# Fitting a minibinder to an AraC-binding-like domain

How does one small protein match a surface that is both oily and charged? This site, on an AraC-binding-like domain-containing protein from Bradyrhizobium brasilense, mixes leucines and isoleucines with arginines, asparagines and exposed backbone. The binder has 66 residues and three helices with which to meet it.

Target sequence: MMTQSPDIIGFRFSTADFGQRDRLPIFREQIGRMIVKLDPEPLSVGAFHAEANVRELPGLGIGSWACSNLKFARPRELLDGNDDLVLTIITSGNTRASQRGRDVELGPGQAVLQSSAEAGNMVVPVSPSRFVGLRLPRKALALLVRDPEDMLNRSLPANPRRCVCWRSTSGS

Starting binder: RRRRRRRRRLRRLRRLLRRVARFLREEDDDDDEDVFTVLYPLARFYMKAMGIDDEDEAEEIVEEVM

In silico complex, binder last:
Amino acid sequence: MMTQSPDIIGFRFSTADFGQRDRLPIFREQIGRMIVKLDPEPLSVGAFHAEANVRELPGLGIGSWACSNLKFARPRELLDGNDDLVLTIITSGNTRASQRGRDVELGPGQAVLQSSAEAGNMVVPVSPSRFVGLRLPRKALALLVRDPEDMLNRSLPANPRRCVCWRSTSGS
Amino acid sequence: RRRRRRRRRLRRLRRLLRRVARFLREEDDDDDEDVFTVLYPLARFYMKAMGIDDEDEAEEIVEEVM
Repeated sequence: MMTQSPDIIGFRFSTADFGQRDRLPIFREQIGRMIVKLDPEPLSVGAFHAEANVRELPGLGIGSWACSNLKFARPRELLDGNDDLVLTIITSGNTRASQRGRDVELGPGQAVLQSSAEAGNMVVPVSPSRFVGLRLPRKALALLVRDPEDMLNRSLPANPRRCVCWRSTSGS
Repeated sequence: RRRRRRRRRLRRLRRLLRRVARFLREEDDDDDEDVFTVLYPLARFYMKAMGIDDEDEAEEIVEEVM
């Protein structure tokens, strides 16, 4: 059984390498190799863009993403018993994360924690965003704290001294 | 005992941060601000999970790793 096989060490993908017709099927194939199962959906008919570098390390999954015009869905049909937590950290642009009946908007330096055991999604608008996703096994977290339930699908604050979302307007 | 466990957990956090930093620098080696942008929330999350809610300490640990 090839569930969370150690043979899967990651992938790189770029829409720049493929014509419009091939992008989505190939992207879905690559995404399907991840431990956390997701369904990528373009927000509108037409071009979407994605750059992804996903790597599995001992006890930690890391993905670096640059995307536009995409929804990463985890519908009930993709729930498979995996309960890893995923921490998503925005480095540029904006995203919207949804889980547990809450929507949160995220900008640079902000992060959100979601559970792979529940349905949810992350939406990247037409305006491009960059973000890092970290897959965190619950066993590792259980050694540190009690229940992280209060933290799920809530934004984590950026460092106020390092927030970059306002930098382009300071030149006046 | 509690001090020893905290030191061990912070050592693991630093190791985690270094692994993430290395990954990020292999992607794009020109923007320390982007590395900090990722490492700081990660450090804050883990430190809060350890019972440490200290913005300055999190910043210091991240800067040490960078």

Every structure and outcome here is computed, with no measurement of binding behind it. Each round makes one or more substitutions in the current lead, which at first is the starting binder.

## Along the second helix

Round 1. The binder's F45 rests among the target's L113, L136, L141, M151 and L156. Is F45->E predicted to bind more tightly or more loosely?

Result: Far more loosely, and the model cannot place the variant with confidence. The likely cause is that glutamate removes a large nonpolar surface and brings a charge among side chains that cannot compensate for it. F45 stays.

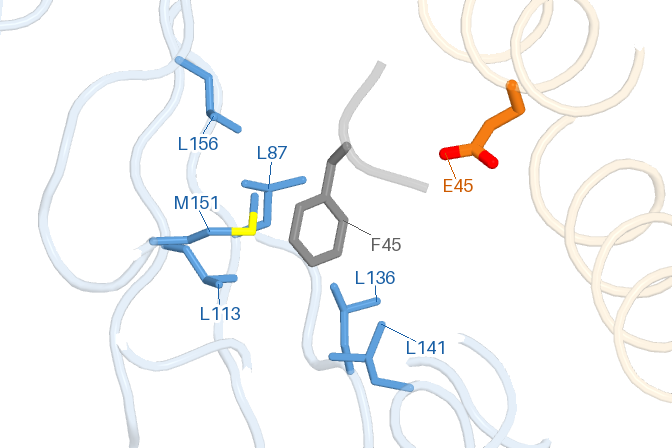
F45->E, laid onto the earlier pose near the target's L113, L136, L141 and M151, with the old side chain gray, the new one orange and target residues blue. The close-ups each come from a single predicted structure, whose polar contacts are dashed; the text goes by what most predictions agree on, which may be fewer bonds.

Round 2. The binder's P41 lies against the target's I89. Should P41->Q count as a predicted gain of binding?

Result: Yes, and it becomes the current lead. Glutamine keeps the target's I89, reaches A111 and hydrogen-bonds to the backbone of G109 and P157. Its amide probably satisfies polar groups that proline cannot. The binder's D29 also gains a salt bridge to the target's R130.

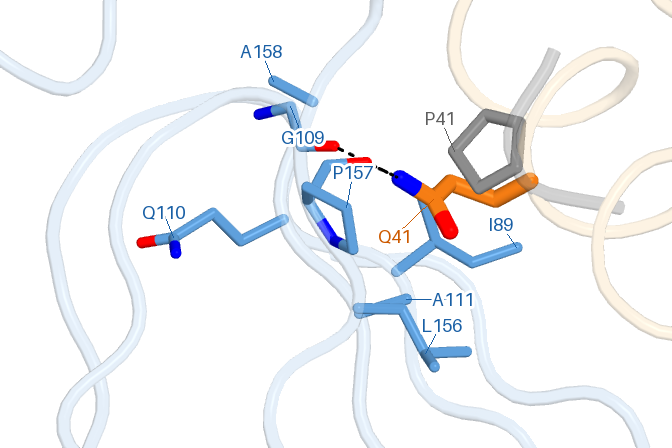
P41->Q beside the target's I89, G109, A111 and P157.

Round 3. The binder's F36 leans on the target's N159 and R162. True or false: F36->N raises the predicted affinity.

Result: False; it stays about level, so F36 remains. Asparagine gives up the target's N159 but hydrogen-bonds to R162, apparently an even trade on this polar loop.

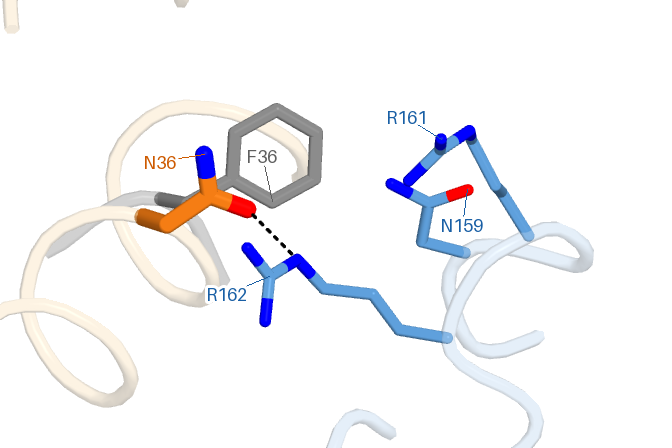
F36->N near the target's N159, R161 and R162.

## The strand face and the loop around N159

Round 4. In the first helix, the binder's F23 covers the target's N53, R55, I62 and S64. Does the model make F23->W a tighter or a looser binder?

Result: Tighter, and W23 joins the current lead. Tryptophan keeps those neighbors and adds the target's L57, so its broader ring may cover the strands better. Nearby polar contacts rearrange too: the binder's E26 loses its salt bridge to the target's R55, while the binder's D28 gains a hydrogen bond to the target's S64.

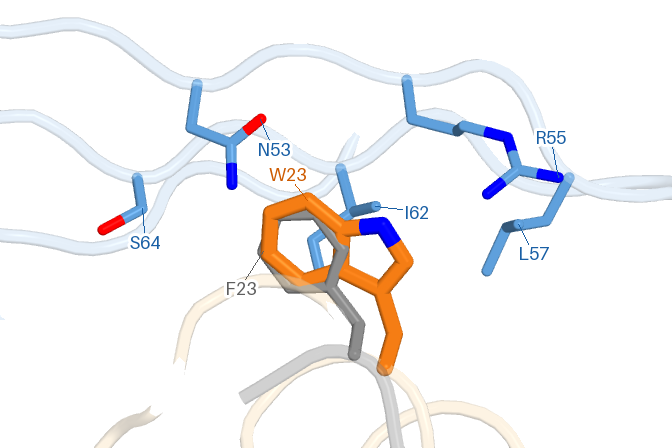
F23->W over the target's N53, R55, L57, I62 and S64.

Round 5. The binder's Y40 sits against the target's N159. Is Y40->F expected to gain binding?

Result: No, it is predicted to lose binding, and Y40 stays. Phenylalanine only grazes the target's N159, and the binder's D34 loses a salt bridge to the target's R130. The missing hydroxyl may suit this polar rim, though no hydrogen bond from it is seen.

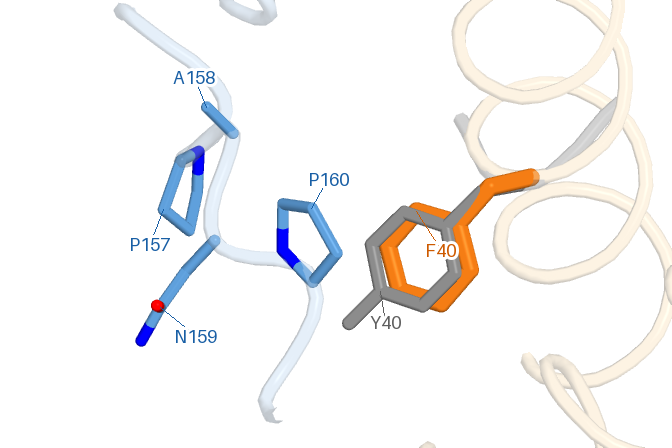
Y40->F beside the target's P157, A158, N159 and P160.

Round 6. The binder's W23 spans the strand face, its A49 touches the target's V145, and its E55 brushes the target's P160. True or false: W23->F, A49->L and E55->D together boost computed affinity.

Result: False; it is about unchanged, and none is kept. F23 loses the target's L57, and D55 has no lasting contact. L49 reaches the target's L141, L144, R146 and P148, with backbone hydrogen bonds to V145 and R146. A gain there may offset the loss of tryptophan, but the effects are not separated.

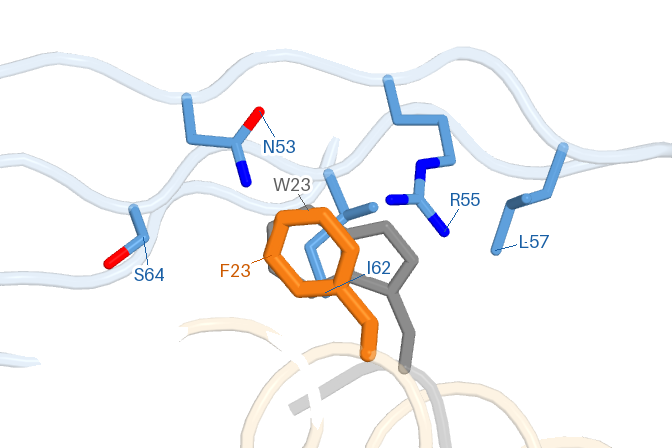
W23->F over the target's N53, R55, L57, I62 and S64.

Round 7. The binder's F36 now contacts the target's N159. Is F36->Y modelled as tighter or looser?

Result: Neither, and the current lead stands. Tyrosine hydrogen-bonds to the target's N159, while the binder's T37 leaves the target's T91. As in round 3, a new hydrogen bond seems to earn little here, perhaps because water competes for it.

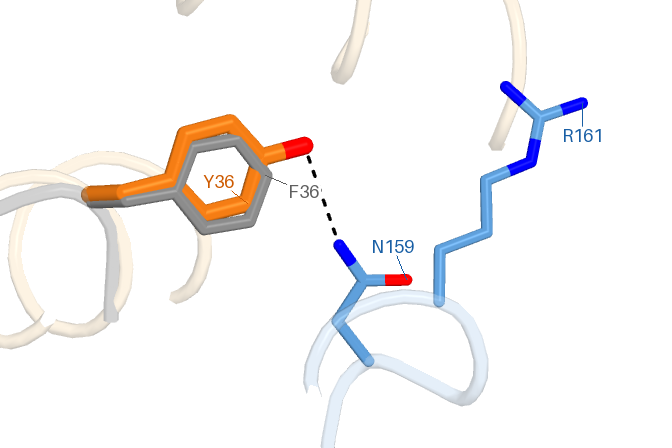
F36->Y near the target's N159 and R161.

## Across the first and second helices

Round 8. The binder's R19 hydrogen-bonds to the backbone of the target's P58, its V20 skims the target's L60 and I62, and its K48 lies on the target's M151. Do R19->I, V20->F and K48->R make a predicted gain-of-binding variant?

Result: No, the predicted loss is large, and all are dropped. I19 has no steady partner, and R48 only brushes the target's M151 and L156. F20 presses on the target's L60, I62 and L134. That ring may crowd the interface, though no substitution can be singled out.

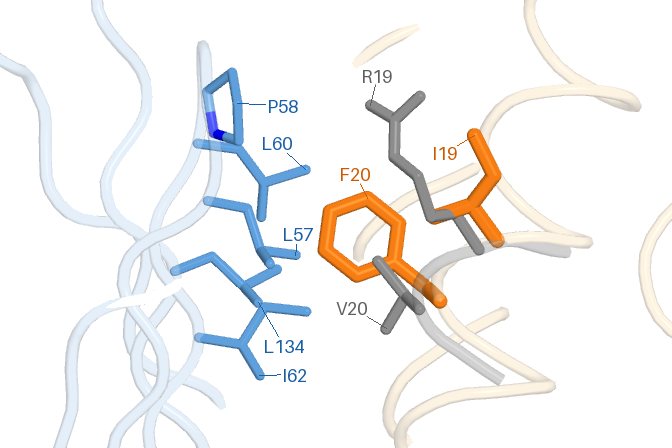
V20->F and R19->I near the target's L57, P58, L60, I62 and L134.

Round 9. The binder's Y40 still rests on the target's N159. True or false: Y40->R increases the expected affinity.

Result: False; it holds about level, and Y40 stays. Arginine makes only glancing contact with the target's A158 and N159. Since phenylalanine fares worse, a polar tip may matter more than a ring, but the contacts alone do not explain the difference.

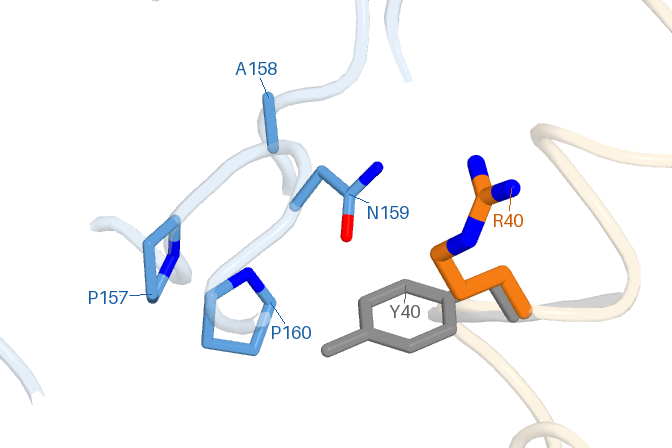
Y40->R beside the target's P157, A158, N159 and P160.

Round 10. The binder's W23 covers the strand face, its Y40 meets the target's N159, and its Y46 lies on the target's L141 and L144. With W23->F, Y40->F and Y46->Q, is predicted binding tighter or looser?

Result: Much looser, and the variant is set aside. The binder shifts position, F23 and F40 lose steady contact, and Q46 ends up on the target's L60. Rounds 4 and 5 already count against both phenylalanines, and taking a ring off the leucines plausibly adds to the cost.

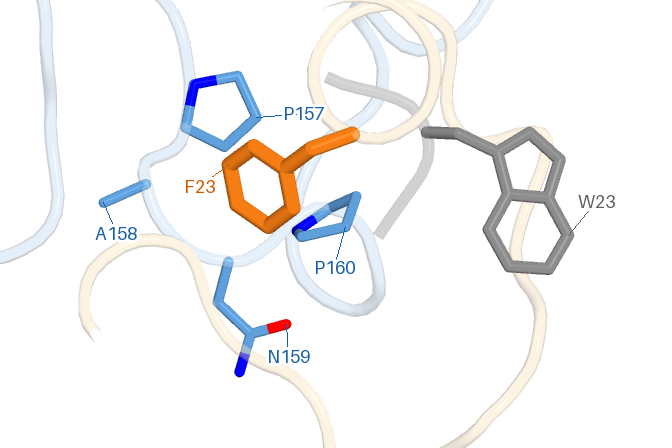
W23->F, with the old binder laid onto the new pose and the target's P157, A158, N159 and P160 drawn.

Round 11. The binder's D34 touches the target's T91 and forms a salt bridge with R130. Its L42 meets the target's L134, and its E55 brushes the target's P160. Should D34->Y, L42->I and E55->L be considered a computed gain?

Result: No, predicted binding weakens, and none carries forward. Y34 lies on the target's T91 and V132, I42 keeps the target's L134, and L55 settles on the target's P160. The lost salt bridge is one possible cause, though it is not tested alone.

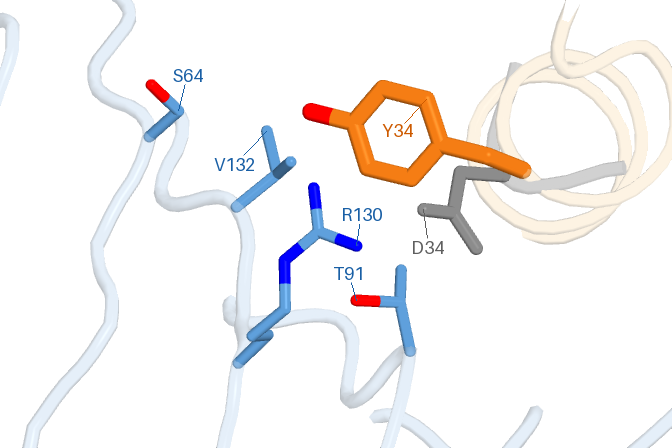
D34->Y near the target's S64, T91, R130 and V132.

## Arginines of the first helix

Round 12. The binder's R12 hydrogen-bonds to the backbone of the target's L143 and rests on L144. True or false: R12->A improves modelled affinity.

Result: False; it hardly moves, and the arginine stays. Alanine makes no lasting contact, which suggests that the original ones contribute little.

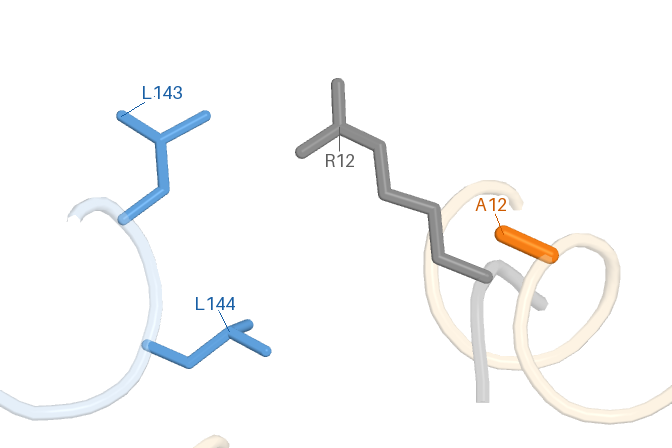
R12->A beside the target's L143 and L144.

Round 13. The binder's R19 hydrogen-bonds to the backbone of the target's P58. Is R19->A predicted to be tighter or looser?

Result: Neither, so R19 remains. Alanine merely grazes the target's L57. The hydrogen bond appears dispensable, so its loss alone is unlikely to explain round 8.

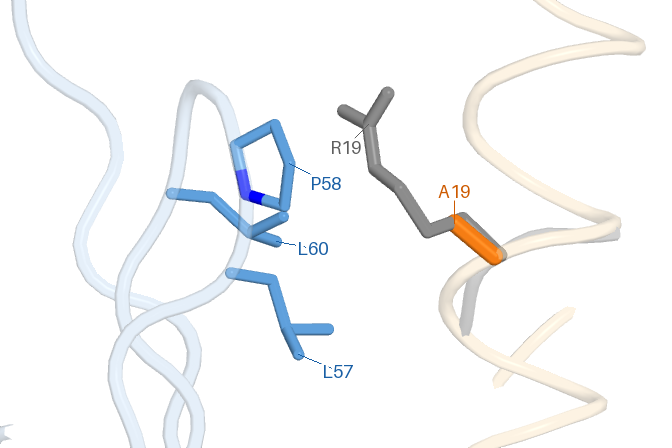
R19->A near the target's L57, P58 and L60.

## The hydrophobic patch and its borders

Round 14. The binder's T37 touches the target's T91, its Q41 bonds to the backbone of the target's G109 and P157, and its F45 sits in the patch around the target's L136. Are T37->L, Q41->I and F45->W expected to gain binding?

Result: No, they bring a large predicted loss and are discarded. The binder moves, and L37 meets the target's G109 and A158. I41 keeps the target's I89 but lacks the hydrogen bonds. W45 stays in the patch and adds the target's L87, while the binder's Y46 and A49 lose the target's L144 and V145. Extra bulk and the missing amide may both contribute.

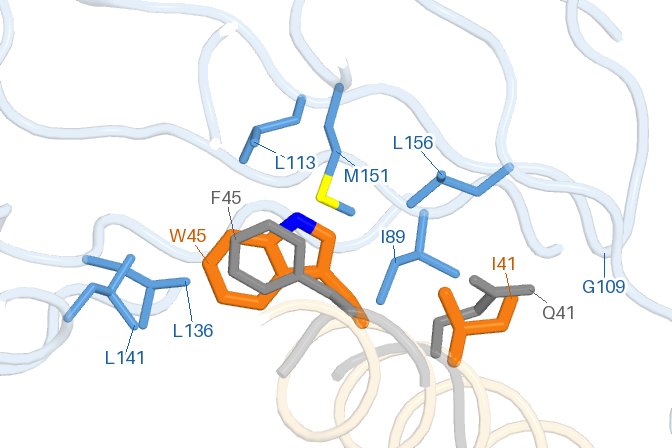
F45->W and Q41->I among the target's I89, G109, L113, L136, L141 and M151.

Round 15. The binder's R9 skims the target's L144, its F36 contacts the target's N159, and its A49 touches the target's V145. True or false: R9->N, F36->Y and A49->L raise predicted affinity.

Result: True, and the variant becomes the current lead. N9 settles on the target's L144, and Y36 hydrogen-bonds to the target's N159. L49 repeats its round 6 contacts, including the backbone bonds. Leucine filling space that alanine leaves open is a plausible explanation, since F36->Y alone is neutral, but neither A49->L nor R9->N is isolated.

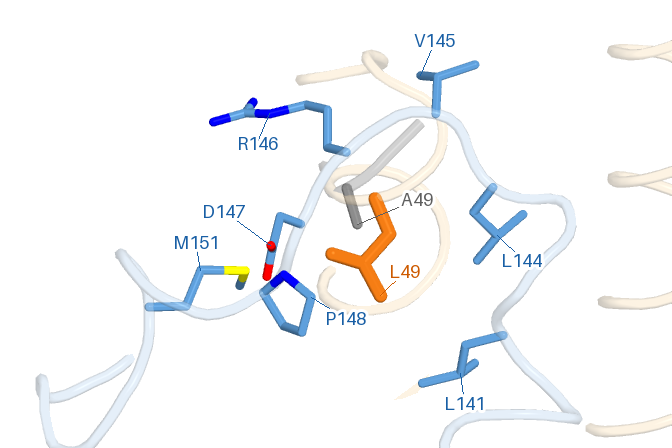
A49->L among the target's L141, L144, V145, R146 and P148.

Round 16. In the third helix, the binder's E63 has no steady target partner. Does E63->A make predicted binding tighter or looser?

Result: Neither, and E63 stays. Alanine has no lasting contact either, so this position probably adds little to the interface.

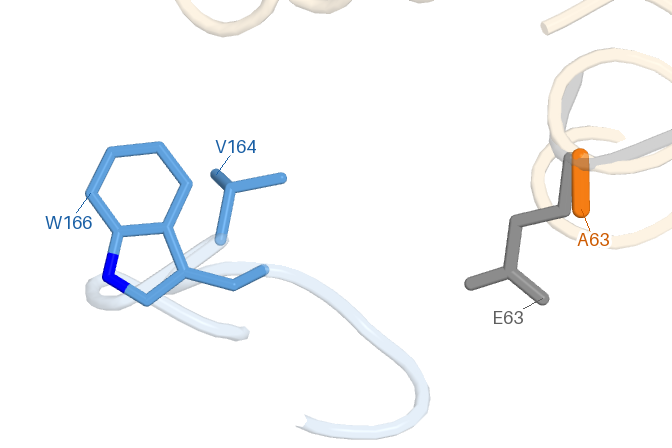
E63->A with the target's V164 and W166.

## The whole interface

The best design is the one from round 15, carrying R9->N, F23->W, F36->Y, P41->Q and A49->L. It is predicted to bind far better than the starting binder, with a confidently modelled interface.

Final binder: RRRRRRRRNLRRLRRLLRRVARWLREEDDDDDEDVYTVLYQLARFYMKLMGIDDEDEAEEIVEEVM

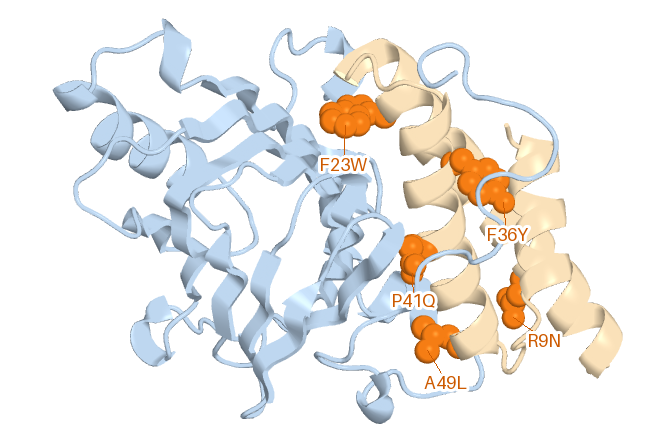
The final complex, with the target pale blue, the binder pale orange and the side chains that differ from the start as orange spheres.

What does this target want from a binder? The predictions favor a nonpolar core with well-placed polar groups at its borders. The best single-substitution evidence supports the binder's F45 in the patch around the target's L136, its W23 over the strand face, and its Q41 reaching the backbone of the target's G109 and P157. Combined substitutions lend weaker support to the binder's Y46 and L49 on the target's L141 and L144, and to its D34 opposite the target's R130.

Binder position 40 does better with tyrosine or arginine than with phenylalanine. Position 36 accepts phenylalanine, tyrosine or asparagine, and positions 12, 19 and 63 tolerate alanine. The predictions argue against a negative charge at position 45 and, less certainly, against extra bulk at 20 or 45 or trading the amide at 41 for a nonpolar side chain.